Side-chain edits in a minibinder for purine-nucleoside phosphorylase

The target, purine-nucleoside phosphorylase: MPIGHPSNARSSLKPNRPDMKRILVSACLAGLPVRYDGSAKSLAGALMQTWRDEGRLVVVCPEVAAGFSTPRRPAEIQLRRNGRDVLDGTARIRDNAGADVTALFVDGARHALQQALAHGCRYALLADGSPSCGSSFIHDGTFWGVAHDASGVTAALLERHGIRVFAPDGIDELAALIDRDR

The starting binder, 71 residues long: RRRRNLGTPEGRREERERREKMRFLQNYREELLEEVERLEEKGDLSPEERAELEMIKEYIKTISKYIKRLD

Co-folded model of the target and the binder:
Amino acid sequence: MPIGHPSNARSSLKPNRPDMKRILVSACLAGLPVRYDGSAKSLAGALMQTWRDEGRLVVVCPEVAAGFSTPRRPAEIQLRRNGRDVLDGTARIRDNAGADVTALFVDGARHALQQALAHGCRYALLADGSPSCGSSFIHDGTFWGVAHDASGVTAALLERHGIRVFAPDGIDELAALIDRDR
Amino acid sequence: RRRRNLGTPEGRREERERREKMRFLQNYREELLEEVERLEEKGDLSPEERAELEMIKEYIKTISKYIKRLD
Repeated sequence: MPIGHPSNARSSLKPNRPDMKRILVSACLAGLPVRYDGSAKSLAGALMQTWRDEGRLVVVCPEVAAGFSTPRRPAEIQLRRNGRDVLDGTARIRDNAGADVTALFVDGARHALQQALAHGCRYALLADGSPSCGSSFIHDGTFWGVAHDASGVTAALLERHGIRVFAPDGIDELAALIDRDR
Repeated sequence: RRRRNLGTPEGRREERERREKMRFLQNYREELLEEVERLEEKGDLSPEERAELEMIKEYIKTISKYIKRLD
């Protein structure tokens, strides 16, 4: 039976850097044009470059990881429900043609969680508003442009596992937390 | 505000988008009405089921308003 003491096996690129707090970052915020409409929301500047240079960023796109193309049909969580309802099996996600894409979104969320756990991420910086990554708002399932305060599937799954999720407007708070833990 | 100038490419595209949105909302409303009927016929609903029923009814009213605006 294997001994359950994890720490010392090192097969990664570099020796383990003690106590570096890695950040799971959605790919569109890292500059990739992977949002459903093909846009990016690259966050400027020295802070993101500093985190990139430190090797702190773990970049993920849950939807692309699940096999969605870019661009793709927009999707919304139905019935004004939220990502936790999706994870609990009480809500579905449909695209604007009516196709049920729930399983693909859940698979993408699990991929994002696996990446966060594998790299020891205690924080995530995710784009807001999407049925996957939204953390302060998502849409209500009517494709009418109506938002409500709720989390998407990936944000909810990460939070369920103790990973704090920040939207872009919370980046200064996240930076302060990272600086305190440096 | 609906755009219905079918004499231009922009107007024709807007009309196609209106029809597609209408079809989506009408089909979804029909599915939700069937779920309301199922829950009401079941009877003796748990507090969670009763809350779900009322939320679905509210959502149907919203969808119906949007269908009317598209019409």

The site on the target consisted mostly of loops: Q78 to R81, N96 and G98, and D140 to W144 with nearby V146. Target R94 and D95 lay in a strand. The edits fell in two helices of the binder, and each trial was made from and compared with the best design so far, called the incumbent. Every structure and binding outcome here came from prediction, with nothing measured. The first incumbent was the starting design, which could not be placed reliably on the target.

1. L25H/Y59I scored below the incumbent. It put a more polar side chain in helix 1 and removed an aromatic ring and its hydroxyl from helix 2. Neither design had a dependable pose, so contacts could not explain the drop.

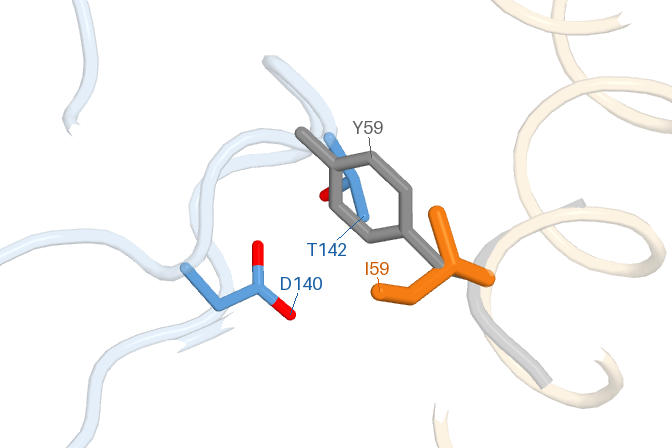
Y59I near target D140 and T142, with the old binder laid onto the new pose, the old side chain gray, the new one orange and target residues blue. Each close-up shows one of several predicted models, with close polar atoms joined by dashes; only those that persist from model to model count as bonds in the text.

2. L32D/E52N gave a poorer predicted binder. A leucine in helix 1 became an acid, while an acid in helix 2 became a neutral amide. Placement remained uncertain, and the two effects could not be separated.

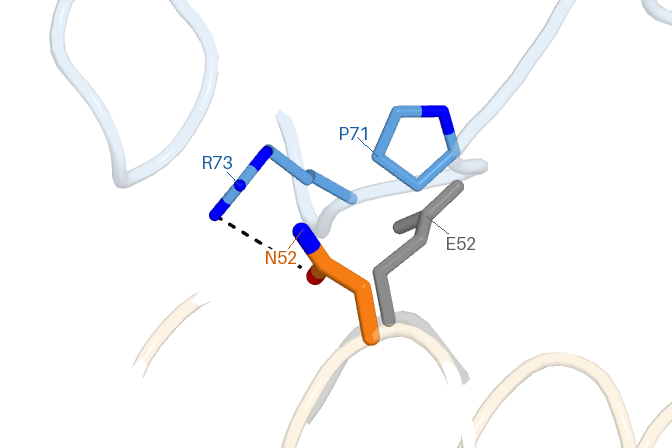
E52N near target P71 and R73, with the old binder laid onto the new pose.

3. M55W/Y66M was predicted to be harmful. Helix 2 gained a bulky ring at one position and lost a ring at another. Again no trustworthy interface emerged to interpret, and the starting design stayed the incumbent.

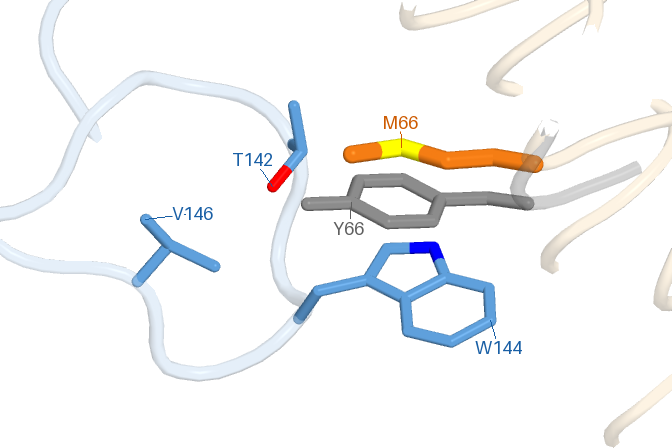
Y66M with target T142, W144 and V146.

4. M55E scored far above the incumbent. The binder now took a well-defined pose, in which E55 on helix 2 formed a salt bridge with target R81. Methionine has no charge to offer an arginine, so the new pairing plausibly helped to locate the helix against this loop. The edit was carried forward.

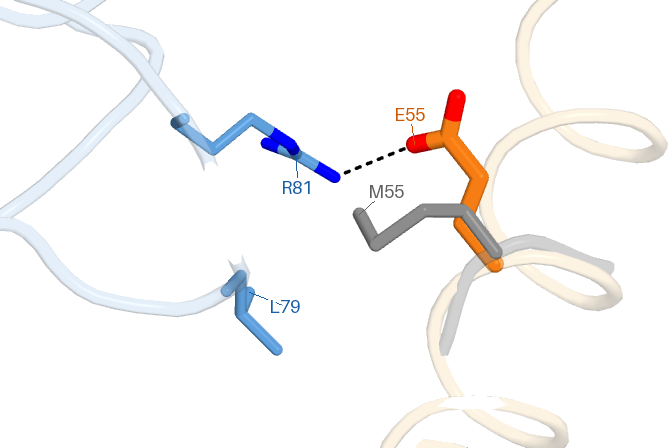
M55E with target L79 and R81.

5. Y66F/R69A was a poorer predicted binder than the new incumbent. In helix 2, Y66 had rested against target T142 and W144, and R69 against W144. The replacements kept those contacts, F66 also reached target V146, and binder F24 gained contact with target N96. The contacts therefore did not explain the decline: touching more of the target was no guarantee of a better result.

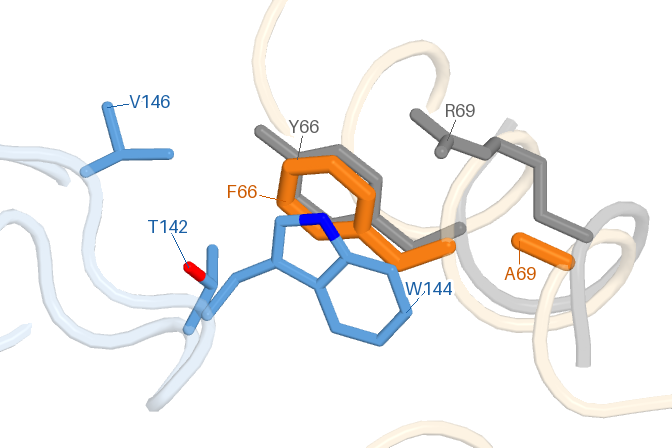
Y66F/R69A with target T142, W144 and V146.

6. F24K/Y66A scored far below the incumbent. F24 in helix 1 had lain against target G98 and F143, while Y66 covered target T142 and W144. With one ring exchanged for a charged chain and the other cut to a methyl group, the pose became unreliable. Lost nonpolar packing was a likely cause, though neither edit was tested alone.

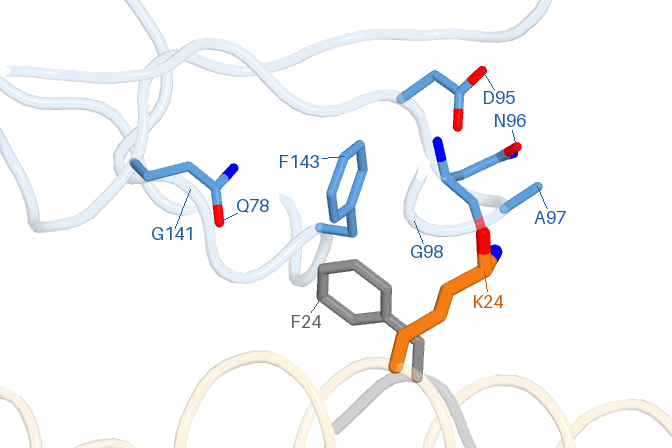
F24K with target residues including N96, G98 and F143.

7. L25F was predicted to be very harmful. L25 in helix 1 had packed against target W144, and the variant had no dependable placement. Both side chains are hydrophobic, so this single edit suggested a requirement of shape: a larger, flat ring may not have fitted where branched leucine did.

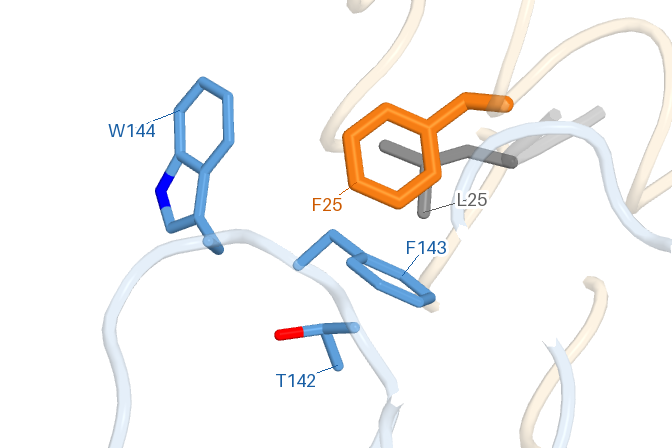
L25F with target T142, F143 and W144.

8. L70R made a much poorer predicted binder. L70, near the end of helix 2, had also contacted target W144, and with arginine there the binder could no longer be placed with confidence. Arginine can lie against tryptophan, as neighbouring binder R69 did, but position 70 appeared to need a more compact, uncharged side chain.

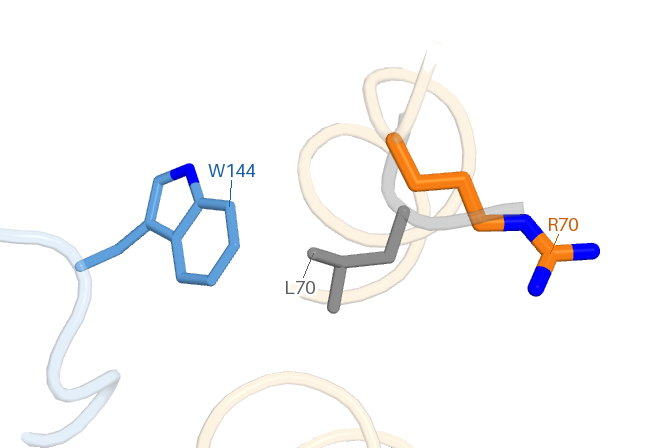
L70R with target W144.

9. F24L/Y66L scored far below the incumbent. Both positions stayed hydrophobic, yet the pose that had set F24 on target G98 and F143, and Y66 on target T142 and W144, was no longer supported. Together with trial 6, this suggested that at least one of the two positions needed the reach or broad face of an aromatic ring.

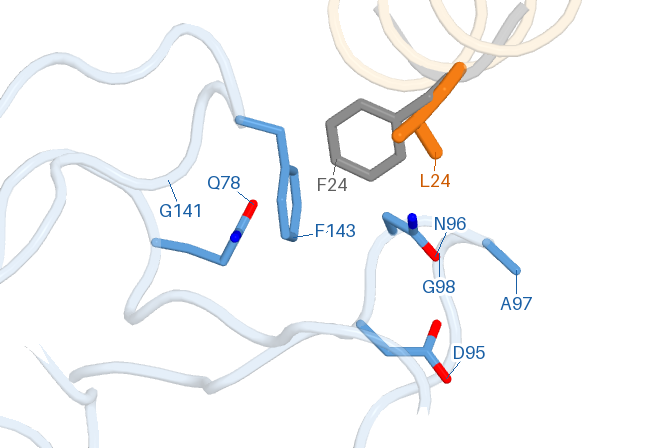
F24L near target N96, G98 and F143, with the variant laid onto the earlier design's pose.

10. I56F/I63N was predicted to do considerable harm. These helix 2 isoleucines had only grazed the target, I56 at L79 and I63 at T142, so their contacts hardly accounted for the loss of a reliable pose. Added bulk or polarity might have disturbed the binder's own packing, but that remained conjecture.

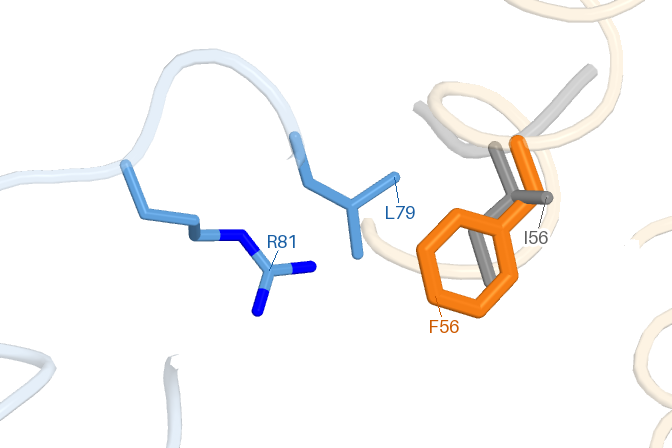
I56F near target L79 and R81, with the variant laid onto the earlier design's pose.

11. E52Q produced a much poorer predicted binder. E52 in helix 2 had made only slight contact with target R81, yet the variant's placement was uncertain. Glutamine keeps roughly the shape of glutamate while removing its charge, so attraction to that arginine may have mattered more than the light contact implied.

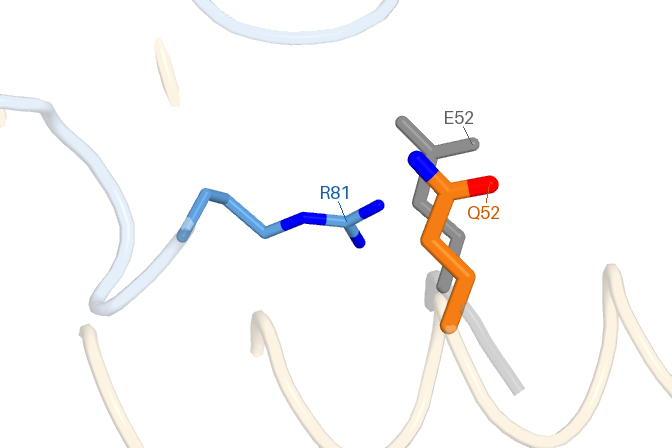
E52Q with target R81.

12. F24E/I56F scored far below the incumbent. An acid replaced the ring that had met target G98 and F143, a larger side chain replaced the isoleucine beside target L79, and no clear pose remained. A carboxylate would be expected to suit that nonpolar contact poorly, but I56F, also present in trial 10, could have contributed.

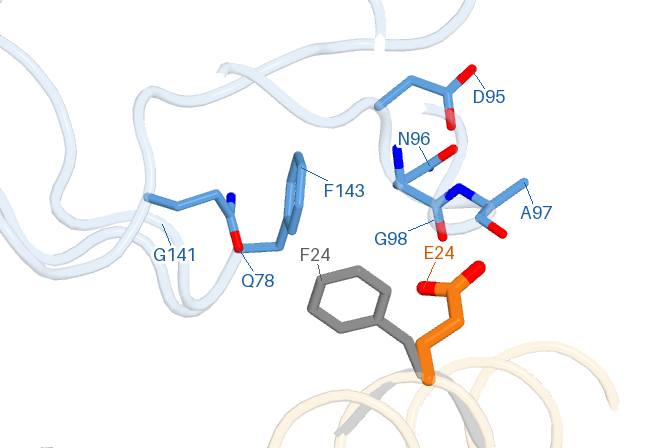
F24E near target D95, G98 and F143, with the variant laid onto the earlier design's pose.

13. Y28K/E52L was predicted to be strongly harmful. Y28 in helix 1 had hydrogen-bonded to target Q78 and leaned on Q78 and R94, whereas the variant had no credible placement. Removing the charge of binder E52 had been enough for a large drop in trial 11, so this result did not establish a need for Y28.

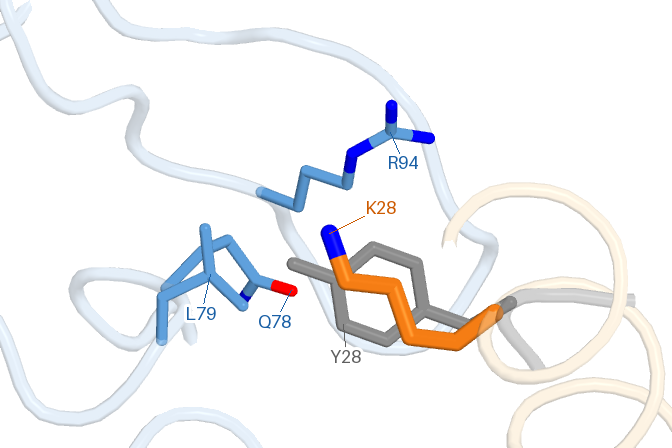
Y28K near target Q78, L79 and R94, with the variant laid onto the earlier design's pose.

14. Y59N gave a far poorer predicted binder. Y59 in helix 2 had linked two target loops, hydrogen-bonding to the backbone of L79, D140 and G141 while packing against L79 and T142. With asparagine, the pose became doubtful. That side chain can also form hydrogen bonds, but it probably lacked the length and ring surface to span the loops.

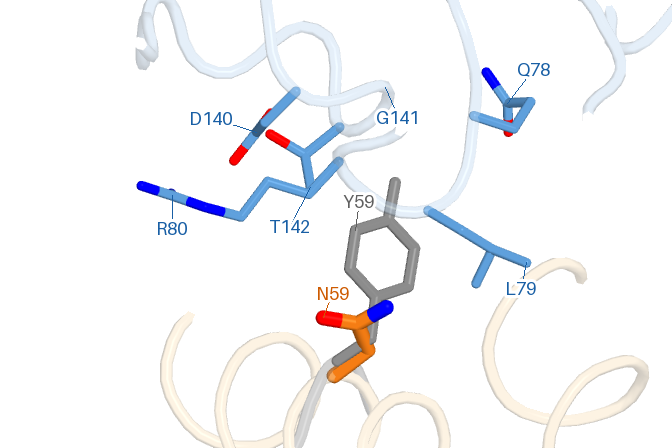
Y59N near target L79, D140, G141 and T142, with the variant laid onto the earlier design's pose.

15. R38A/E55Y scored above the incumbent. Position 38 in helix 1 had no persistent target contact before or after. Y55 gave up the salt bridge to target R81, instead lying against target L79 and R81 and hydrogen-bonding to the backbone of L79 and R80. Binder Y59 also gained contact with target R80. Position 55 thus did not require a charge, and the tyrosine's fit plausibly explained the gain, although an effect of R38A could not be excluded. Both edits were kept.

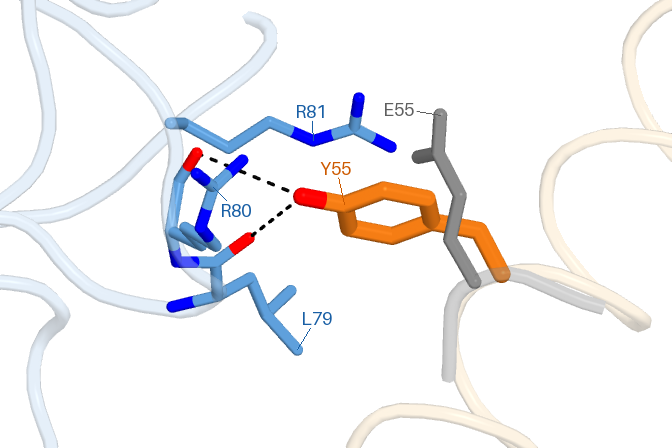
E55Y with target L79, R80 and R81.

16. Y28T/R69E was predicted to be helpful. T28 only brushed target Q78, losing the tyrosine's hydrogen bond and its packing against target R94. Position 69 still lay against target W144 despite the reversal of charge. These contacts did not explain the improvement, and neither edit could be credited alone. The pair was carried forward.

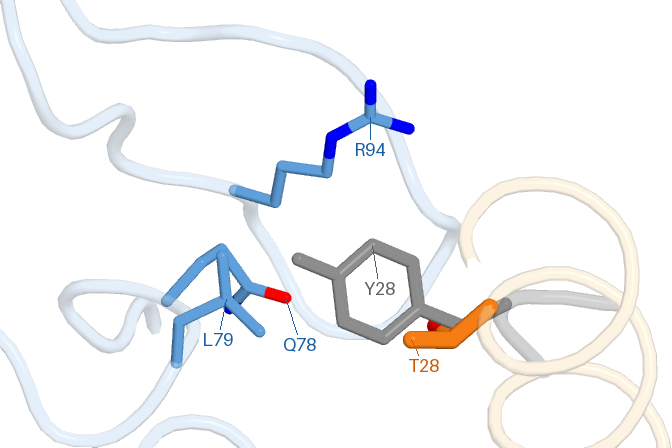
Y28T with target Q78, L79 and R94.

17. Y55E/Y59M scored far below the incumbent. E55 made no lasting target contact this time, and M59 retained only packing against target L79. The backbone hydrogen bonds of both tyrosines vanished, and binder L25 lost contact with target T142. Glutamate had formed a salt bridge in trial 4, so its usefulness may have depended on Y59 holding the helix in position. The edits were not kept.

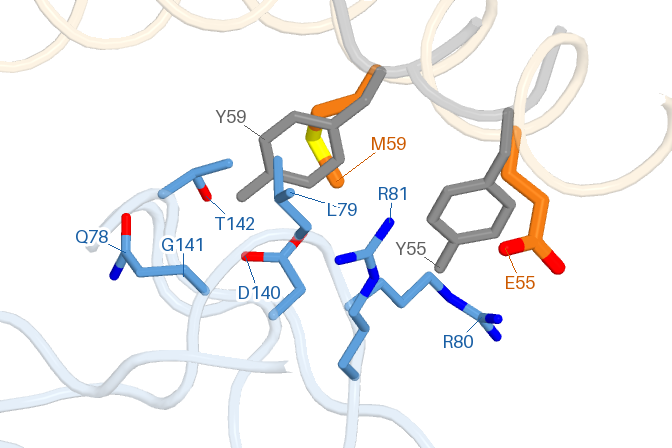
Y55E/Y59M with target residues including L79, R80, R81, D140 and T142.

The best design overall came from trial 16. It differed from the start by Y28T/R38A/M55Y/R69E and was a far better predicted binder, with a confidently modelled interface.

Its sequence: RRRRNLGTPEGRREERERREKMRFLQNTREELLEEVEALEEKGDLSPEERAELEYIKEYIKTISKYIKELD

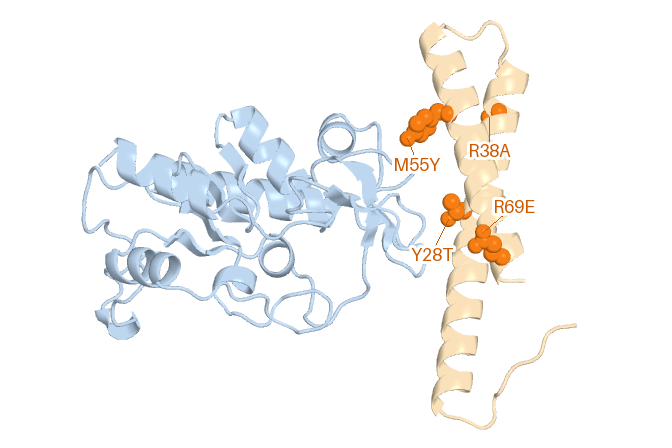
The whole final complex, with the target pale blue, the binder pale orange and the side chains that differ from the start shown as orange spheres.

Against this target, the predictions favored tyrosines at binder positions 55 and 59, where they combined packing with hydrogen bonds to loop backbone at target L79, R80 and D140. They also favored a nonpolar surface for the loop bearing target W144: binder L25, Y66 and L70 gathered around that tryptophan, joined by E69, while F24 met target N96, G98 and F143. Binder L32 added packing against target L79. Acids suited the target's arginines, with binder E52 forming a salt bridge to R81 in the final model and the untested E31 forming one to R94.

The clearest changes to avoid, each tested alone, were a ring in place of L25, an arginine for L70, a short amide for Y59 and loss of the charge on E52. Paired edits also argued, less decisively, for keeping the rings of F24 and Y66 and the isoleucines at 56 and 63. The predictions left more freedom at binder positions 28, 38 and 69.